The target is 5-carboxymethyl-2-hydroxymuconate Delta-isomerase from Gammaproteobacteria. The site combines helices and loops, with nonpolar side chains lying among glutamates and arginines. The binder is an antibody Fv, and numbering runs sequentially along each chain. Every complex described here is a computed model, and every binding outcome is a prediction rather than a measurement.

Target sequence: MPHFVIDCAQEVLEGRDQQAVLRALHQAALASGLFNEAAIKVRINSYATYLAGGSQDPFIHLFAHILDGRTADQRAELSKLMVAELTRLFPEVPKIAANVYEMSRQDYVSRQMLESGDGH

Starting design: VH: QVQLVQSGAEVKKPGSSVKVSCKASGYTLANYFTSWVRQAPGQGLEYLGIIFLKRNFINYNEKFKGRVTITADKSTSTAYMELSSLRSEDTAVYYCARGTGGPSGGPIDNDVWGQGTMVTVSS VL: DVVMTQSPLSLPVTLGQPASISCRSSQSLPPVLLSKILYWFQQRPGQSPRRLIYEGSNRDSGVPDRFSGSGSGTDFTLKISRVEAEDVGVYYCMQAYAARLTFGQGTKLEIK

At the start, VL meets the target's helical stretch from Leu81 to Arg88, while VH gathers around loop residues Pro91 and Glu92 and reaches Glu11 and Glu14. Each candidate is built on, and compared with, the best design so far, called the incumbent.

The first candidate carries VH F57R in CDR-H2, where Phe57 rests against target Glu92. The mutation is predicted to be harmless but no help, so it is not kept. Arg57 touches Glu92 and Pro94 and hydrogen-bonds to the Glu92 backbone, perhaps making up for the lost ring.

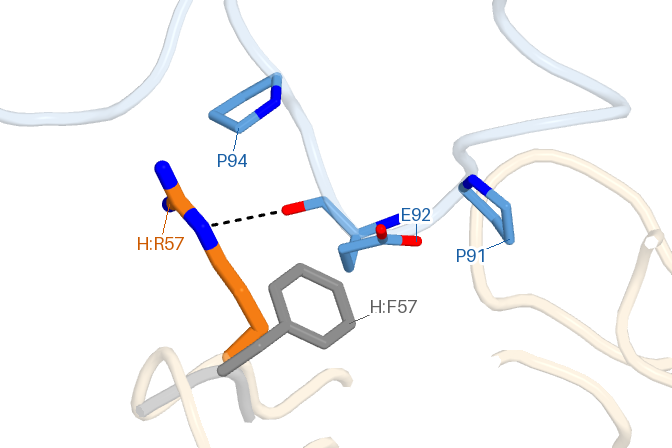
VH F57R near target Pro91, Glu92 and Pro94, with the old side chain gray, the new one orange and target residues blue. In every panel, a dashed line is a polar contact in that particular model; the description keeps to bonds found in a majority of the models.

Next come VH K54L and R55D together. Lys54 grazes target Glu14 and Gly15, while Arg55 forms a salt bridge with Glu14, hydrogen-bonds to the Glu11 backbone and touches Glu92. The result is a large predicted loss, and the pair is dropped. The binder cannot be placed reliably, so its new contacts are unknown. Removing two positive charges and adding a negative one probably suits this acidic patch poorly, though neither mutation can be blamed alone.

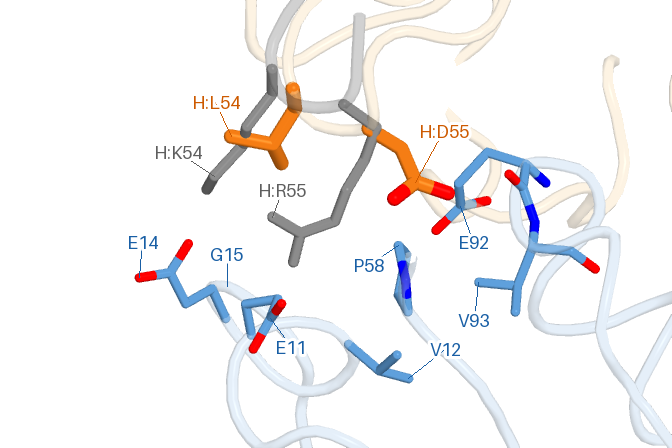
VH K54L and R55D, laid onto the incumbent's pose, near target Glu11, Glu14, Gly15 and Glu92.

Another candidate pairs VH F33D with VH K54R. Phe33, in CDR-H1, lies against target Pro91 and Glu92, and Lys54 sits at the edge of Glu14 and Gly15. Predicted binding is about the same, and the incumbent stays. Asp33 makes no lasting contact, and Arg54 only brushes Gly15. Neighbors may compensate: VH Phe52 reaches Pro91, and VH Arg55 trades its Glu11 hydrogen bond for a salt bridge with Glu92.

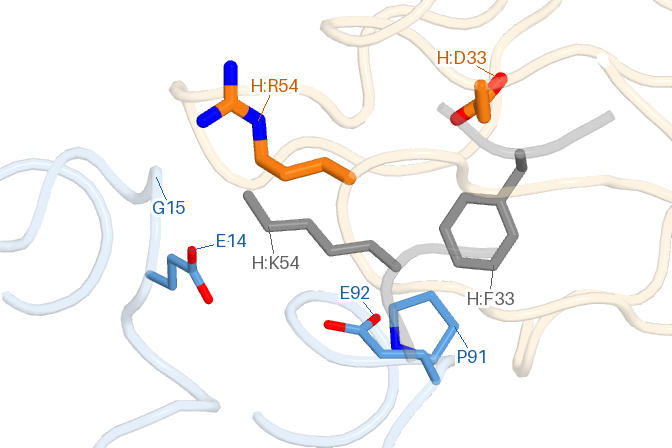
VH F33D and K54R with target Glu14, Gly15, Pro91 and Glu92.

VH F57L and VL L33S alter both chains at once. Phe57 contacts target Glu92, and Leu33, in CDR-L1, lies across target Leu81, Ala84 and Glu85. This candidate is predicted to bind far worse and is set aside. No dependable pose emerges. Small, polar serine would plausibly leave the helix poorly covered, but the VH mutation may also contribute.

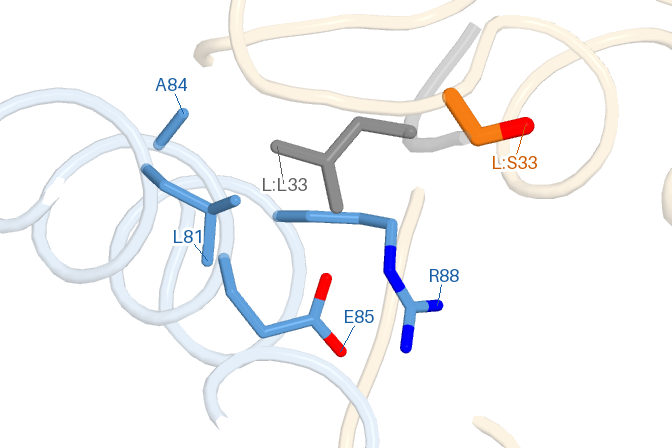
VL L33S with target Leu81, Ala84, Glu85 and Arg88.

In CDR-H3, VH G106M adds a side chain where glycine skims target Arg16, Arg88, Leu89 and Pro91. Affinity is expected to hold steady, so glycine stays. Met106 only grazes Arg88, suggesting that its extra bulk finds no pocket to fill.

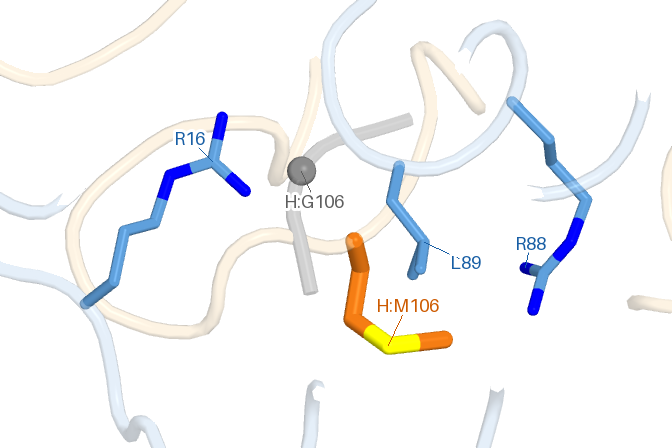
VH G106M with target Arg16, Arg88 and Leu89.

VL L29D puts a charge into CDR-L1, replacing a leucine in faint contact with target Ala84. There is no predicted gain or loss, and the incumbent stands. Asp29 has no stable target partner, and the loop appears to shift: VL Val32 leaves target Ala31 for Ala84 and Arg88, while VL Pro30 and Leu33 lose Leu81. These changes may cancel out.

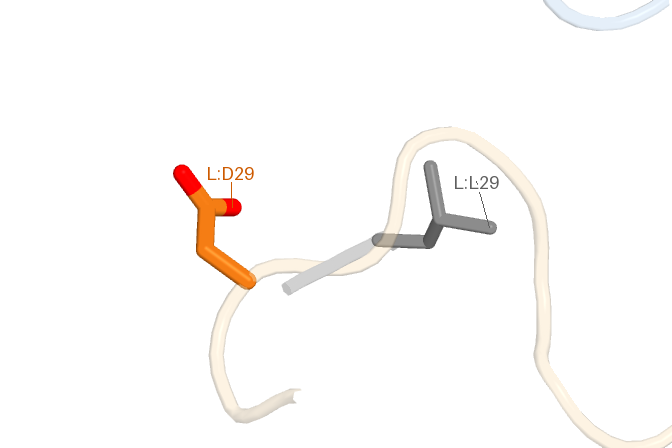
VL L29D, with the old binder laid onto the new pose and no target residue close enough to draw.

VL A99G removes a methyl group in CDR-L3, where Ala99 lightly touches target Pro91. The mutation is predicted to be helpful, and this candidate becomes the incumbent. Gly99 still only brushes Pro91, but VH Phe57 now rests on that proline, and VL Tyr97 hydrogen-bonds to the target's Ala84 backbone. A smaller, more flexible residue may let its neighbors settle. The Tyr97 bond also appears in neutral candidates, so it is unlikely to explain the gain alone.

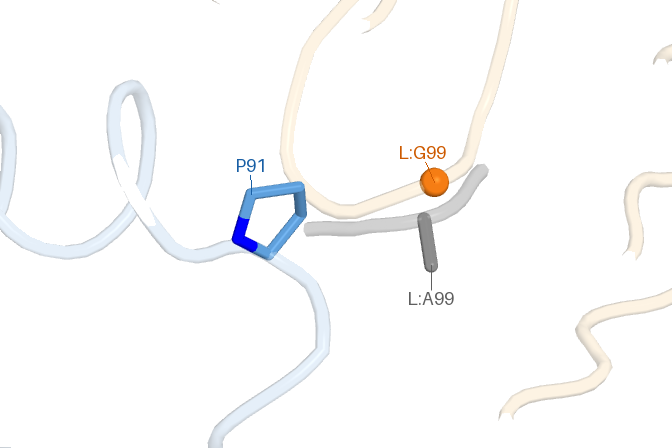
VL A99G beside target Pro91.

On this background, VH F52L replaces a CDR-H2 ring that leans on target Glu92. The predicted effect is neutral, and the mutation is not carried forward. Leu52 makes the same contact, which suggests that aromaticity is dispensable here.

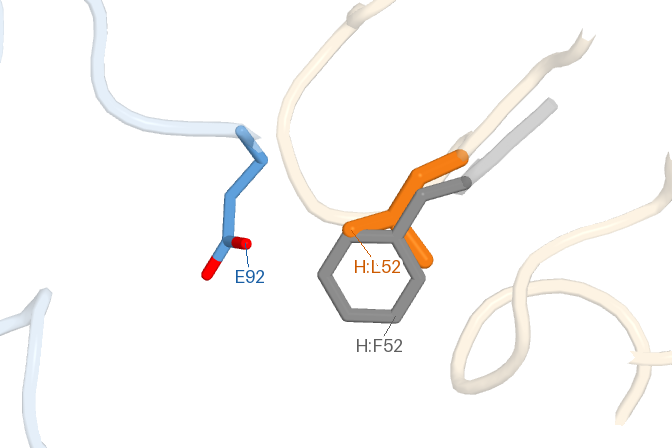
VH F52L beside target Glu92.

VH F52R swaps the same ring, next to target Glu92, for a positive charge. Predicted affinity hardly moves, and Phe52 remains. Arg52 forms a salt bridge with Glu92 but also approaches target Arg16, while VH Phe33 loses its Glu92 contact. Repulsion and lost packing may offset the new attraction.

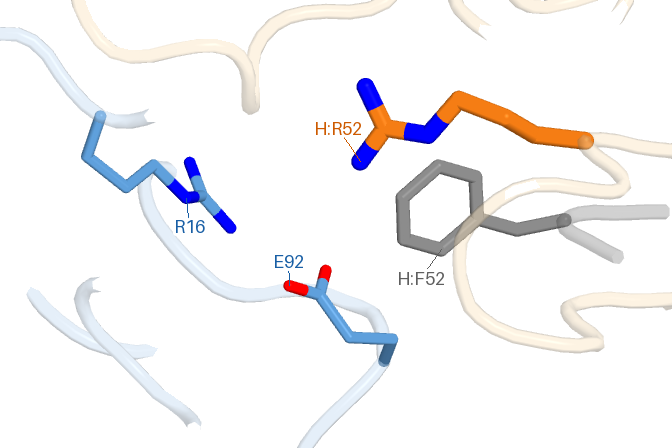
VH F52R with target Arg16 and Glu92.

VL L33I changes the branching of the side chain that covers target Leu81, Ala84 and Glu85. It is expected to enhance affinity and joins A99G in the incumbent. Ile33 touches the same residues, so the contacts do not explain the gain. Its shape may simply fit the helix better.

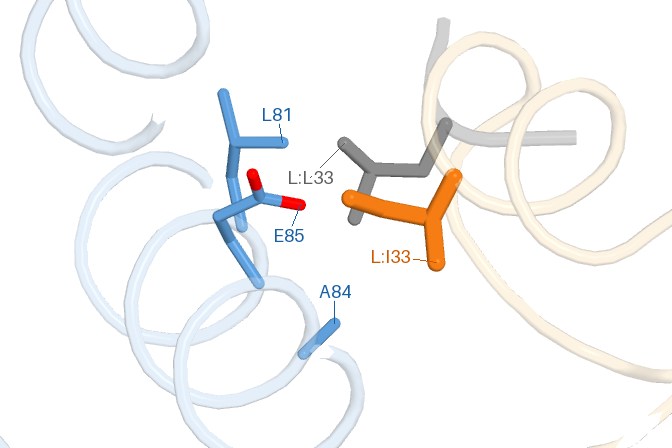
VL L33I with target Leu81, Ala84 and Glu85.

VH G101I and D109Y change two CDR-H3 residues that have no persistent contact with the target. Together they give a predicted gain, and both are kept. Ile101 lies against target Arg16, and Tyr109 grazes Pro91. VH Ser104 gains hydrogen bonds to target Arg88, VL Ile33 exchanges Leu81 for Arg88, and VH Ile108 loses Pro91. Packing along arginine's hydrocarbon stem or reshaping the loop could be responsible, but the two mutations' contributions cannot be separated.

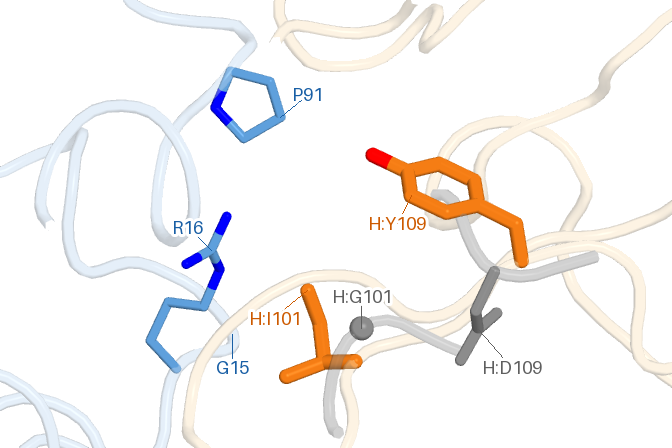
VH G101I and D109Y with target Gly15, Arg16 and Pro91.

VL Y97F removes a hydroxyl in CDR-L3. Tyr97 hydrogen-bonds to the target's Ala84 backbone and sits against Ala84, Thr87 and Arg88. The change is predicted to be harmless, though without benefit, so tyrosine stays. Phe97 preserves the packing without the bond, and VL Ile33 returns from Arg88 to Leu81. The ring seems to matter more than its hydroxyl.

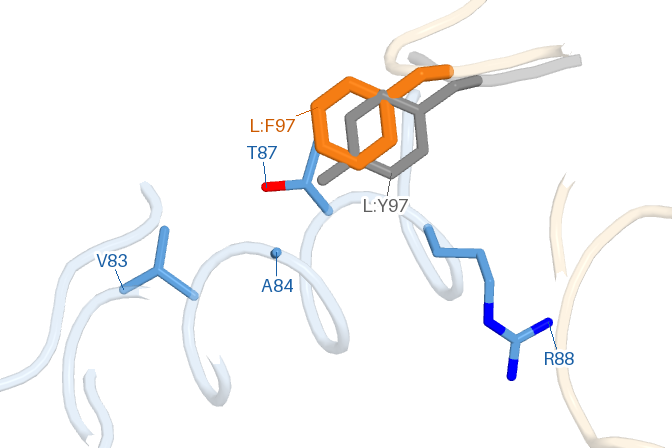
VL Y97F with target Val83, Ala84, Thr87 and Arg88.

VL I33Y introduces a large ring where isoleucine meets target Ala84, Glu85 and Arg88. The candidate is predicted to bind worse and is discarded. Tyr33 keeps those contacts, reaches Leu81 and hydrogen-bonds to Glu85, Arg88 and the Ala84 backbone. However, VL Lys36 loses its Glu85 salt bridge, VL Val32 loses Ala31, and VH Arg55 loses Glu11. The ring may disturb its surroundings more than its added bonds repay.

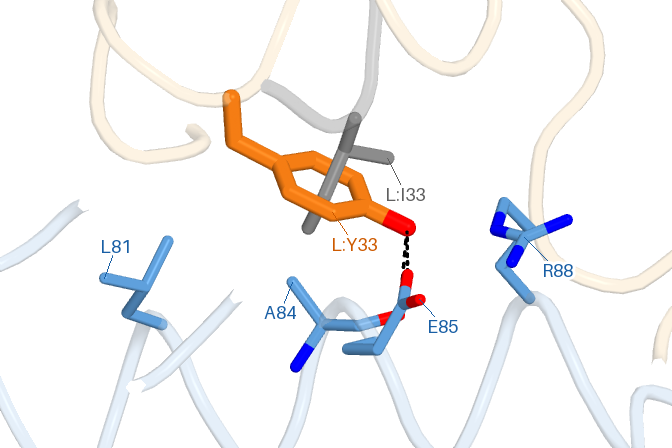
VL I33Y with target Leu81, Ala84, Glu85 and Arg88.

VL I33Q and Y97W both face the target helix. Ile33 contacts Ala84, Glu85 and Arg88, while Tyr97 contacts Ala84, Thr87 and Arg88. The pair is expected to reduce affinity, leaving the incumbent in place. Gln33 makes no sustained contact, and Trp97 retains Ala84 and Thr87 but loses Arg88 and the backbone hydrogen bond. Poorer coverage of the helix is a likely cause, through either mutation or both.

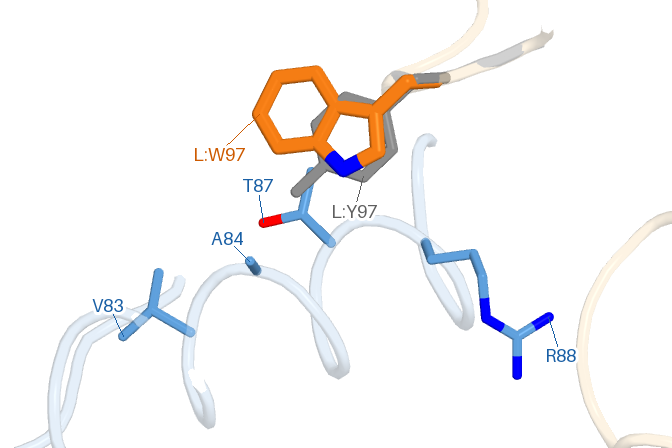
VL Y97W with target Val83, Ala84, Thr87 and Arg88.

The best design overall carries VH G101I and D109Y with VL L33I and A99G. It is predicted to bind far better than the start, and its interface is modelled with confidence.

Final design: VH: QVQLVQSGAEVKKPGSSVKVSCKASGYTLANYFTSWVRQAPGQGLEYLGIIFLKRNFINYNEKFKGRVTITADKSTSTAYMELSSLRSEDTAVYYCARGTIGPSGGPIYNDVWGQGTMVTVSS VL: DVVMTQSPLSLPVTLGQPASISCRSSQSLPPVILSKILYWFQQRPGQSPRRLIYEGSNRDSGVPDRFSGSGSGTDFTLKISRVEAEDVGVYYCMQAYAGRLTFGQGTKLEIK

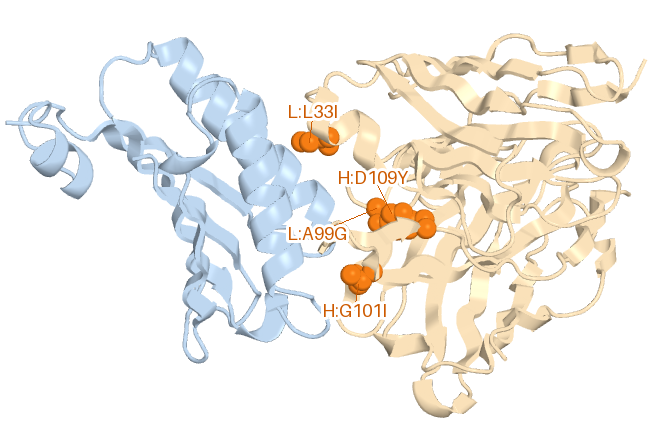
The final complex, with the target pale blue, the binder pale orange and side chains that differ from the start as orange spheres.

Against the target helix around Ala84, the predictions favor a medium-sized aliphatic side chain at VL 33, preferably isoleucine, and tyrosine or phenylalanine at VL 97. Salt bridges flank this packing, from VL Lys36 to target Glu85 and from VL Glu55 to target Arg88. Near target Pro91, glycine is preferred to alanine at VL 99.

In VH, the predictions favor Ile101 and Tyr109 as a pair, in a CDR-H3 whose Ser104 bonds to target Arg88, Gly105 bonds to Arg16 and Pro107 covers Leu89 and Pro91. The phenylalanines at VH 33, 52 and 57 surround target Pro91 and Glu92 but tolerate some substitution. Positive residues at VH 54 and 55 appear to suit the nearby glutamates. The changes to avoid are replacing that basic pair with a nonpolar and an acidic residue, putting a bulky ring at VL 33 and, less certainly, putting a polar side chain there or tryptophan at VL 97.